The target is a DUF3168 domain-containing protein from Jiangella: MTSVQAAFADVIDAALDDSYVVQPYPWAPDGPETGKTYVSIYRTVVTPAPNRQGARLHDLSIAVLSSISDPARADEALSDALDDVLDVLDNDPQLRGLVWSEARRTVVANYPAYEITTQVATTNNPEGS

The starting binder is an antibody Fv: VH: QVQLQQSGPRLVRPSQTLSLTCAISGDSINSPGSFWSWIRQSPSRGLEWLGRTYFKYNGGNDYAVSVKSRITVNPDTSRNQFTLQLNSVTPEDTALYYCAREDVLFGGGVVPYFDYWGQGTLVTVSS VL: QSALTQPASVSGSPGQSITISCTGTSSDGVNINYVNWYQQHPDKAPKVLLYEVSKRPSGVSSRFSGSKSGNTASLTISGLQAEDQADYHCSSEDSSFLDVFGGGTKLTVL

Predicted complex (target, then binder):
């Protein structure tokens, strides 16, 4: 059974080139590879959907982090990576039910990063099966 | 309880623009996982999905190929409603028009379905 | 190019089981795994019966069941009742993730 975050990670990974490493859990690389951008997707909050019985709202956090230690080069690469990820979230037909509300600059495991707050609705078990 | 209430003119002249409004209560037009669609029905064509709007950063819309050049579906978040505009109508656009909520739930590739429908508006395109 | 194909009409007697077919065309890449079914009584909006081939929303009788084989989905109504007389529509999405409807099937209960 594929989790919500794993299913979204698969779609995002398929839409990004191989310079991105996409993982469906909170994660940062122990020793990041040169030329790689790291993307983790994980669920943070689950609530009942207010507009449909049997549906749930999932808050997913997407962390985009850079492996570059030089601050100016890291900022540039991270800005480009954020734009790539946001373009996927906005334009991929398989993600049309996912919305994002903000991307906030942060630090993840001492790497510069952006954390994107997203939300998606799913059904778990519709009545009457 | 979700309810969709339609309004708009029932007679439109050829070459003019057909405009209909769907007001939403019991849900928000900006709800993630909800798409807001227009569907029409005629004896010769049955049900035809026309297009939808959904909440996205860049203005989420999808339109049926058959009407893509003539259709616009616009949200109005302040009034919690959405509109259909169909330009350059002909008598072939005469139909019963419905708005509907399309429940877009991500889960293993599940195709959404239309769970709430407006009451329908019969629009006649005639001189 | 085309949507989903349904028979124009079917009929049955009370207590019988009947089946309505919904066949996708290969040219448009309609995904038969995601067929939905709607019931529409005269002068009413359609109401969902089944989604994702065989799943029932809350409040739908277990007399309605769905299946698929090859490129055809089927709606089966068991224990046919007078109130089942209605139009039945199938829908799915095409390869561009756009909604498509079948032509509809009129069910007459004899």

Numbering is sequential along each chain. Binder residues are marked VH or VL, and unmarked residues belong to the target. All structures are computed, so every effect on binding is a prediction rather than a measurement.

The site spans helices, strands and loops. At the start, VH F106 in CDR-H3 rests against A7, F8 and T122 and pairs its backbone with A121, while VH L105 covers A121 and T123. VH K56 hydrogen-bonds to the backbone of L89, L95 and L98. Two loop arginines form salt bridges, R52 with VH D103 and R96 with VL E93.

## Round 1: VH 34 and 55

Replacing S with I at position 34 and F with R at position 55 in VH makes the modelled interaction much stronger. VH I34 packs against R52, where serine had no stable partner, and VH R55 retains the contact with V99. The pose shifts: VH G33 gains backbone hydrogen bonds to R52 and G97, VH V2 meets N51, and VL F97 leaves Q94. Isoleucine plausibly suits the aliphatic stem of R52, though the two replacements cannot be credited separately. Both are carried forward in the incumbent, the best design so far.

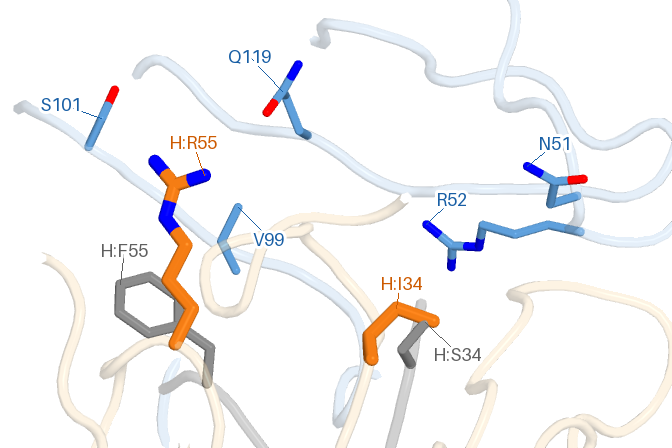
VH S to I at position 34 and F to R at position 55 are shown with N51, R52, V99 and Q119, with old side chains gray, new ones orange and target residues blue. The close-ups each come from a single predicted structure, whose polar contacts are dashed; some don't hold up in repeat predictions, and the text doesn't count them.

## Round 2: VH 34 and 103

VH changes from I to D at position 34 and from D to Q at position 103, and predicted binding is greatly reduced. The salt bridge to R52 moves to VH D34, leaving VH Q103 with packing alone, and VH G33 loses its bond to R52. This suggests that the arrangement around the arginine matters beyond simply supplying a negative charge. The incumbent stays.

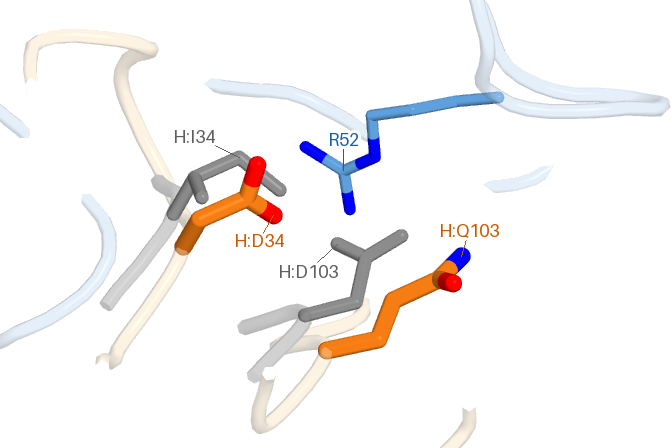
VH I to D at position 34 and D to Q at position 103 appear with R52.

## Round 3: VH 55 and 105

The VH pair R to Y at position 55 and L to Y at position 105 is predicted to be damaging and is dropped. VH Y55 still meets V99, but VH Y105 loses leucine's contacts with A121, T122 and T123. The pose shifts, breaking contacts with N51 and bringing VH R101 near the like-charged R52. Tyrosine may fit poorly along this strand.

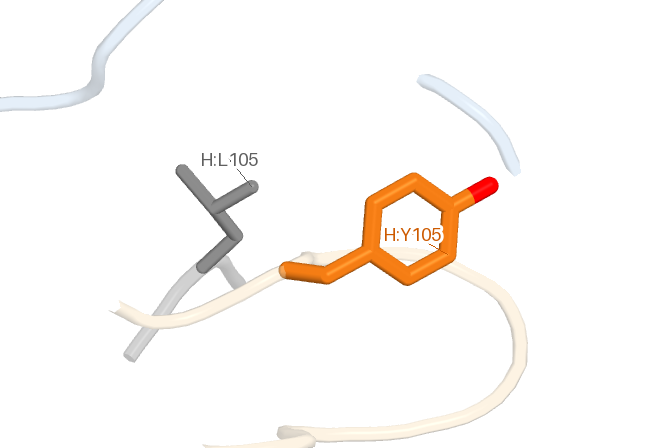
VH L to Y at position 105 is shown with the old binder laid onto the new pose and no target residue near enough to draw.

## Round 4: VL 57 and 97

With P to H at position 57 and F to Y at position 97 in VL, predicted binding is improved. Proline had no lasting contact, whereas VH-distal CDR-L2 residue VL H57 packs against Q53 and hydrogen-bonds to it. VL Y97 keeps the contacts with P93 and R96. A polar ring meeting the glutamine is the likelier source of the gain, although it is not tested alone. This design becomes the incumbent.

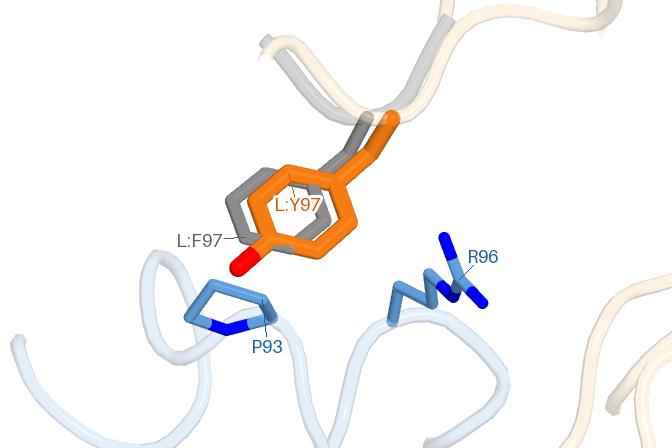
VL F to Y at position 97 is drawn with P93 and R96.

## Round 5: VH 57 and 106

VH takes Y to P at position 57 and F to Y at position 106, and the modelled interaction gets weaker. VH P57 still touches W100. VH Y106 adds a backbone bond to T123 but loses V11, L95 and V120, which phenylalanine reaches in the incumbent. A hydroxyl is probably unwelcome among these nonpolar side chains. Neither replacement is kept.

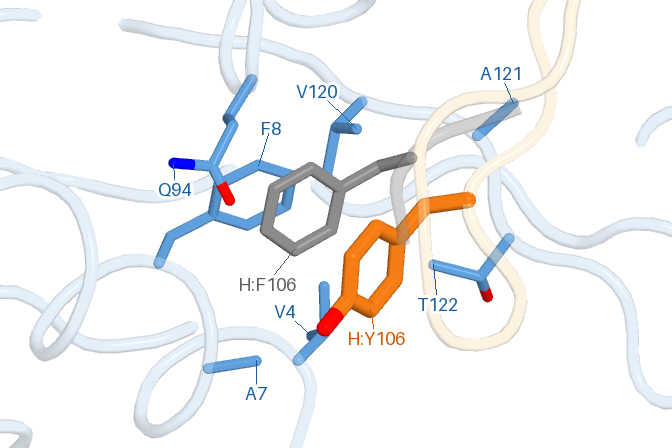
VH F to Y at position 106 appears with A7, F8, V120 and T122.

## Round 6: VH 33 and 104

Predicted binding is reduced by G to A at position 33 with V to I at position 104 in VH. VH A33 touches G97 but loses glycine's backbone bond to it, and VH I104 only grazes G97, where valine packed. There may be little room for extra methyl groups here. The incumbent stands.

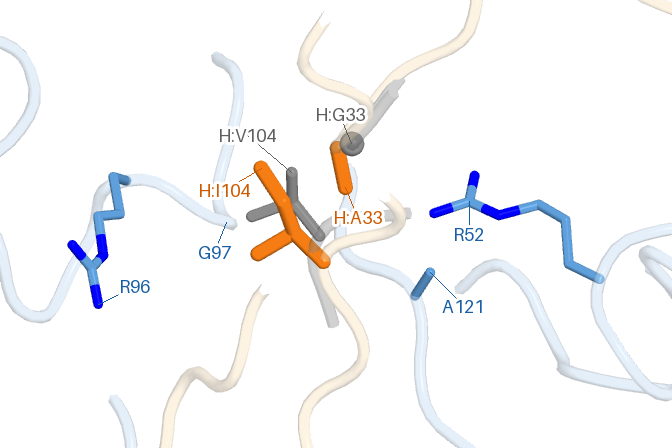
VH G to A at position 33 and V to I at position 104 are shown with R52, R96, G97 and A121.

## Round 7: VH 32 and 106

Combining P to V at position 32 with F to Y at position 106 in VH weakens the modelled interaction, and the pair is discarded. VH V32 trades L57 for V120. VH Y106 retains only F8 and loses the backbone pairing with A121, again suggesting that the nonpolar patch prefers phenylalanine.

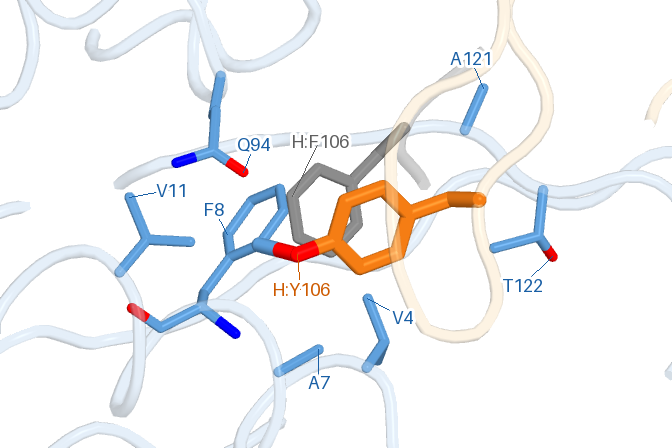
VH F to Y at position 106 is drawn with A7, F8, V11 and A121.

## Round 8: VH 32 and 105

In VH, P to V at position 32 with L to I at position 105 is predicted to be damaging. VH V32 keeps proline's partners and adds V120, but VH I105 loses A121 and VH V104 leaves G97. Branching nearer the backbone may disturb how CDR-H3 lies on the strand. The incumbent is retained.

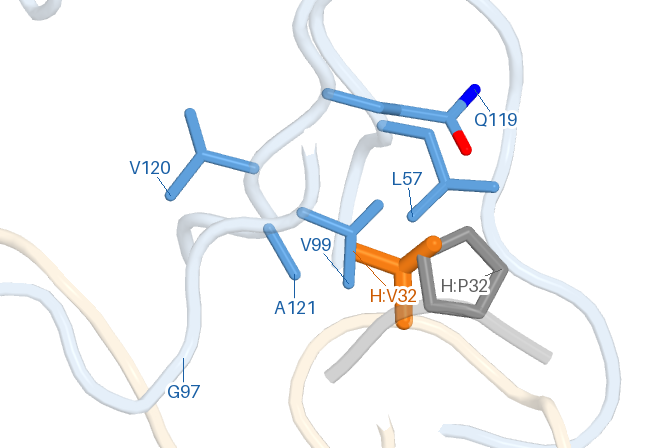
VH P to V at position 32 appears with L57, V99, Q119 and V120.

## Round 9: VH 105 and VL 56

The replacements are L to G at position 105 in VH and R to L at position 56 in VL. The modelled interaction gets much weaker, so neither is kept. Glycine gives up the packing along A121 to T123 and may loosen the loop. VL R56 only skimmed Q53 and S129, making the missing VH leucine the more likely cause.

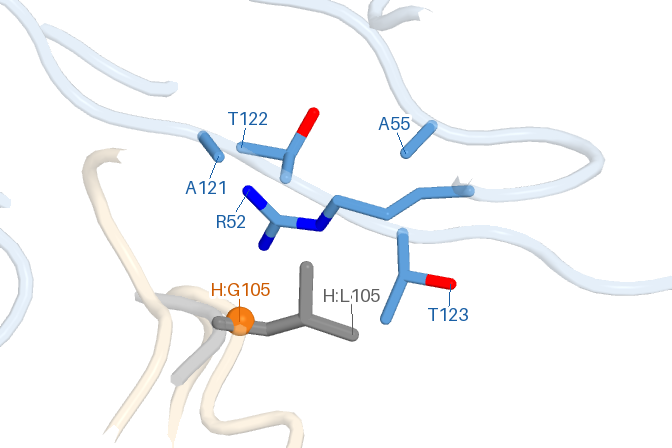
VH L to G at position 105 is shown with R52, A121, T122 and T123.

## Round 10: VH 33 and 113

G to S at position 33 and Y to E at position 113 in VH reduce predicted binding, leaving the incumbent in place. VH S33 preserves glycine's bonds and adds another to G97, while VH E113 loses a marginal contact with Q53. VH R101 moves near R52, which may add repulsion, but the contacts do not clearly explain the result.

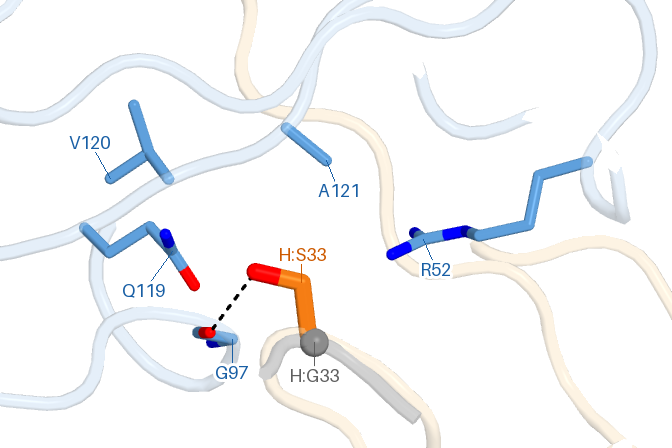
VH G to S at position 33 is drawn with R52, G97 and Q119.

## Round 11: VH 56 and 106

The modelled interaction gets weaker when VH carries K to H at position 56 and F to A at position 106. The shorter histidine lacks lysine's hydrogen bonds to the L89 and L98 backbone. VH A106 still pairs with A121 but packs only against F8. Either loss could account for the outcome, and both replacements are dropped.

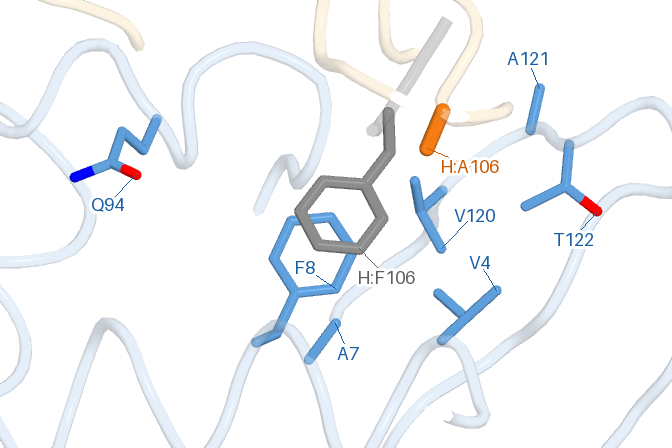
VH F to A at position 106 appears with A7, F8, V120 and A121.

## Round 12: VH 35 and VL 54

F to Y at position 35 in VH with S to L at position 54 in VL is predicted to be tolerated, with no clear gain. VH Y35 touches R96 more lightly than phenylalanine did, and neither VL side chain engages the target steadily. VH K56 also loses its bond to L98, at little apparent cost. The incumbent remains.

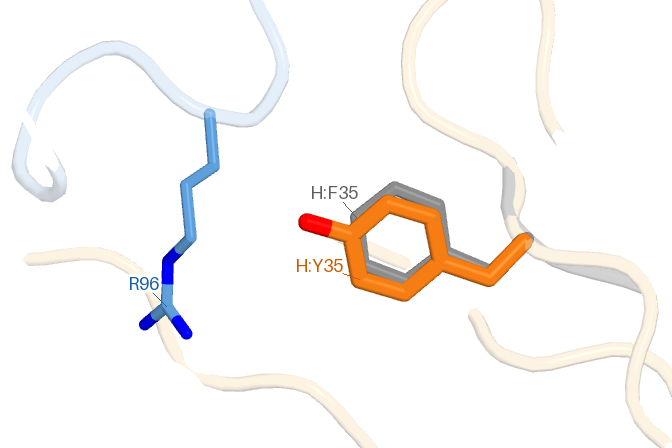
VH F to Y at position 35 is shown with R96.

## Round 13: VH 55 and 105

VH receives R to I at position 55 and L to F at position 105, and predicted binding is reduced. VH I55 scarcely reaches V99. VH F105 keeps leucine's partners and adds A55, but neighboring VH F106 exchanges T122 for V4. The larger ring may displace that neighbor, or the loss at V99 may matter more. The pair is set aside.

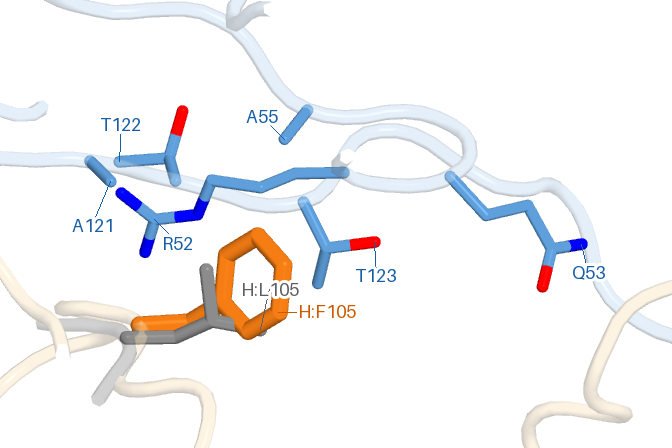
VH L to F at position 105 is drawn with A55, A121, T122 and T123.

## Round 14: VH 32 and 101

Predicted binding is essentially unchanged after P to S at position 32 and R to Y at position 101 in VH. Both new residues make only glancing contacts, giving up hydrogen bonds to R52 and N51, respectively. New contacts may compensate, as VH F35 and VH Y54 reach G97 and the VH V104 backbone bonds to R52. The incumbent is kept.

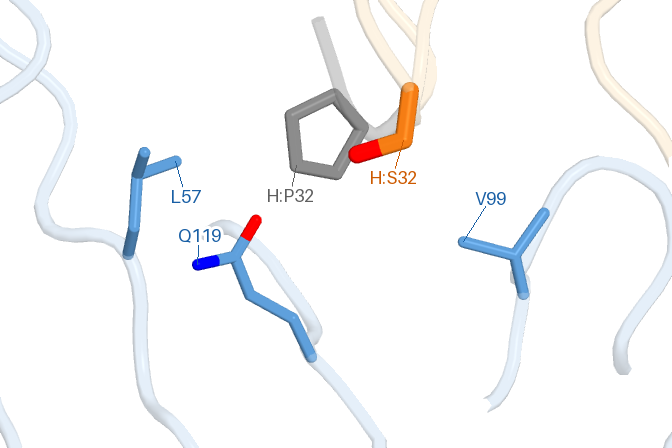
VH P to S at position 32 appears with L57, V99 and Q119.

## Round 15: VH 32 and 105

Together, P to D at position 32 and L to T at position 105 in VH are predicted to be severely damaging. VH D32 loses L57 and Q119, and VH T105 only brushes A121 and T123. A charge and a short polar side chain probably make poor substitutes for nonpolar packing. Neither goes forward.

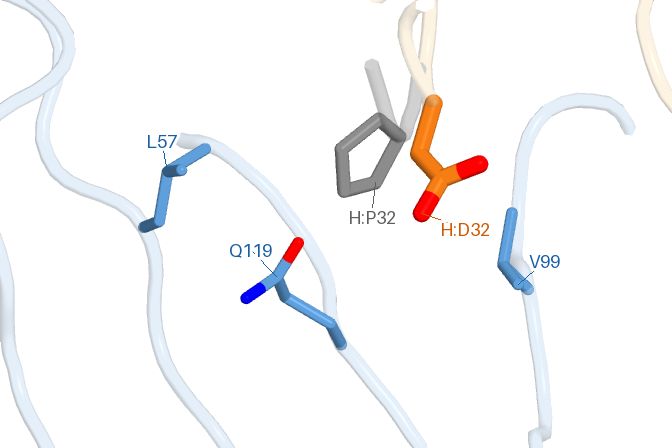
VH P to D at position 32 is shown with L57, V99 and Q119.

## Round 16: VH 113 and VL 93

Y to H at position 113 in VH and E to W at position 93 in VL weaken the modelled interaction. Neither new residue holds a target contact. The salt bridge to R96 disappears, and added packing on that arginine from VH Y54, VH K56 and VH D62 apparently cannot make up for it. The incumbent stays.

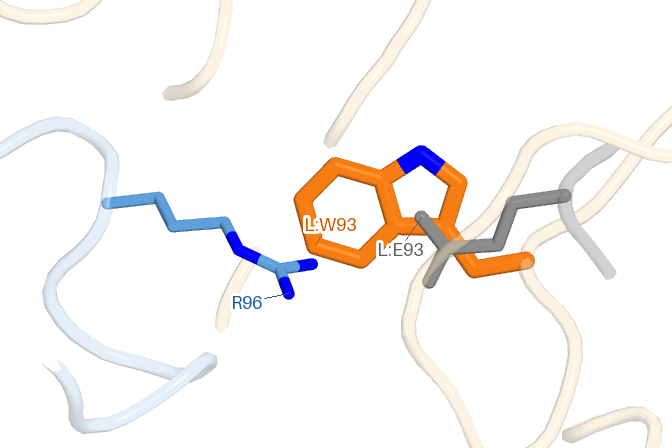
VL E to W at position 93 is drawn with R96.

## Round 17: VH 32 and VL 56

With P to W at position 32 in VH and R to K at position 56 in VL, predicted binding is sharply reduced. VH W32 trades L57 for T118, and VL K56 gains a backbone hydrogen bond with N125. Meanwhile, VH G33 loses its bond to G97, and VH K56 its bonds to L89 and L98. The bulky indole may push these loops out of position. Both replacements are discarded.

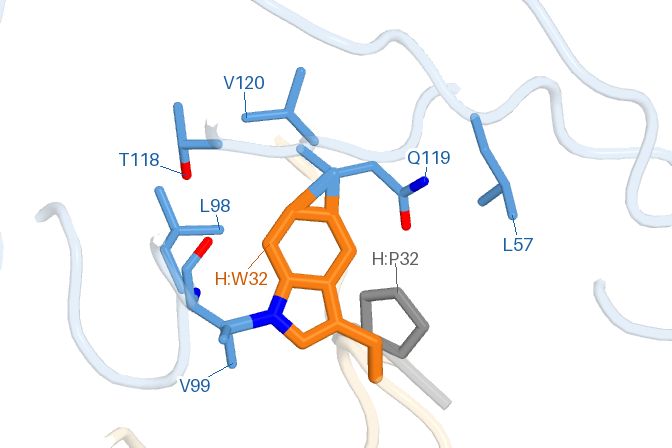
VH P to W at position 32 appears with L57, V99, T118 and Q119.

## The resulting design and the target's preferences

The best design comes from round 4 and carries VH I34, VH R55, VL H57 and VL Y97. Its predicted binding is greatly improved over the start, with moderate confidence in the modelled interface.

Its sequence is: VH: QVQLQQSGPRLVRPSQTLSLTCAISGDSINSPGIFWSWIRQSPSRGLEWLGRTYRKYNGGNDYAVSVKSRITVNPDTSRNQFTLQLNSVTPEDTALYYCAREDVLFGGGVVPYFDYWGQGTLVTVSS VL: QSALTQPASVSGSPGQSITISCTGTSSDGVNINYVNWYQQHPDKAPKVLLYEVSKRHSGVSSRFSGSKSGNTASLTISGLQAEDQADYHCSSEDSSYLDVFGGGTKLTVL

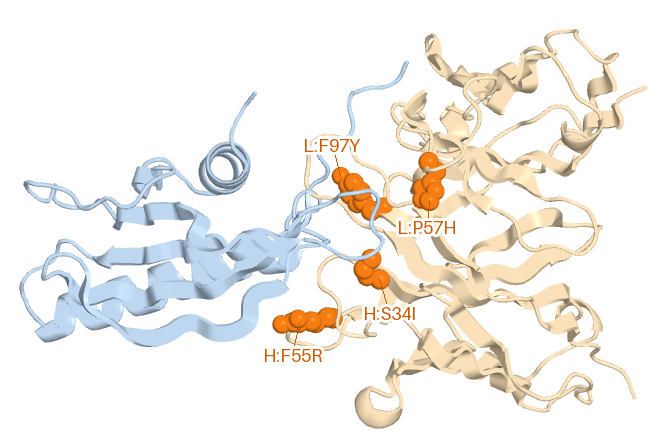
The final complex shows the target in pale blue and the binder in pale orange, with side chains that differ from the start as orange spheres.

Because replacements come in pairs, preferences at single positions are inferences. The predictions favor a nonpolar CDR-H3 tip, with VH L105 along A121 to T123 and VH F106 against A7, F8, V11, L95 and V120. They favor acidic partners for both arginines, VH D103 for R52 and VL E93 for R96, supported by packing from VH I34 and an aromatic ring at VL 97. They also favor the long hydrogen-bond donor VH K56 at the L89 and L98 backbone, and a polar partner for Q53 such as VL H57.

CDR-H1 appears to need compact residues, with glycine at VH 33 and proline, or possibly serine, at VH 32. The predictions argue against bulk or negative charge at VH 32, crowding near G97, moving or removing the salt bridges, and exchanging VH L105 or VH F106 for smaller, larger or more polar side chains.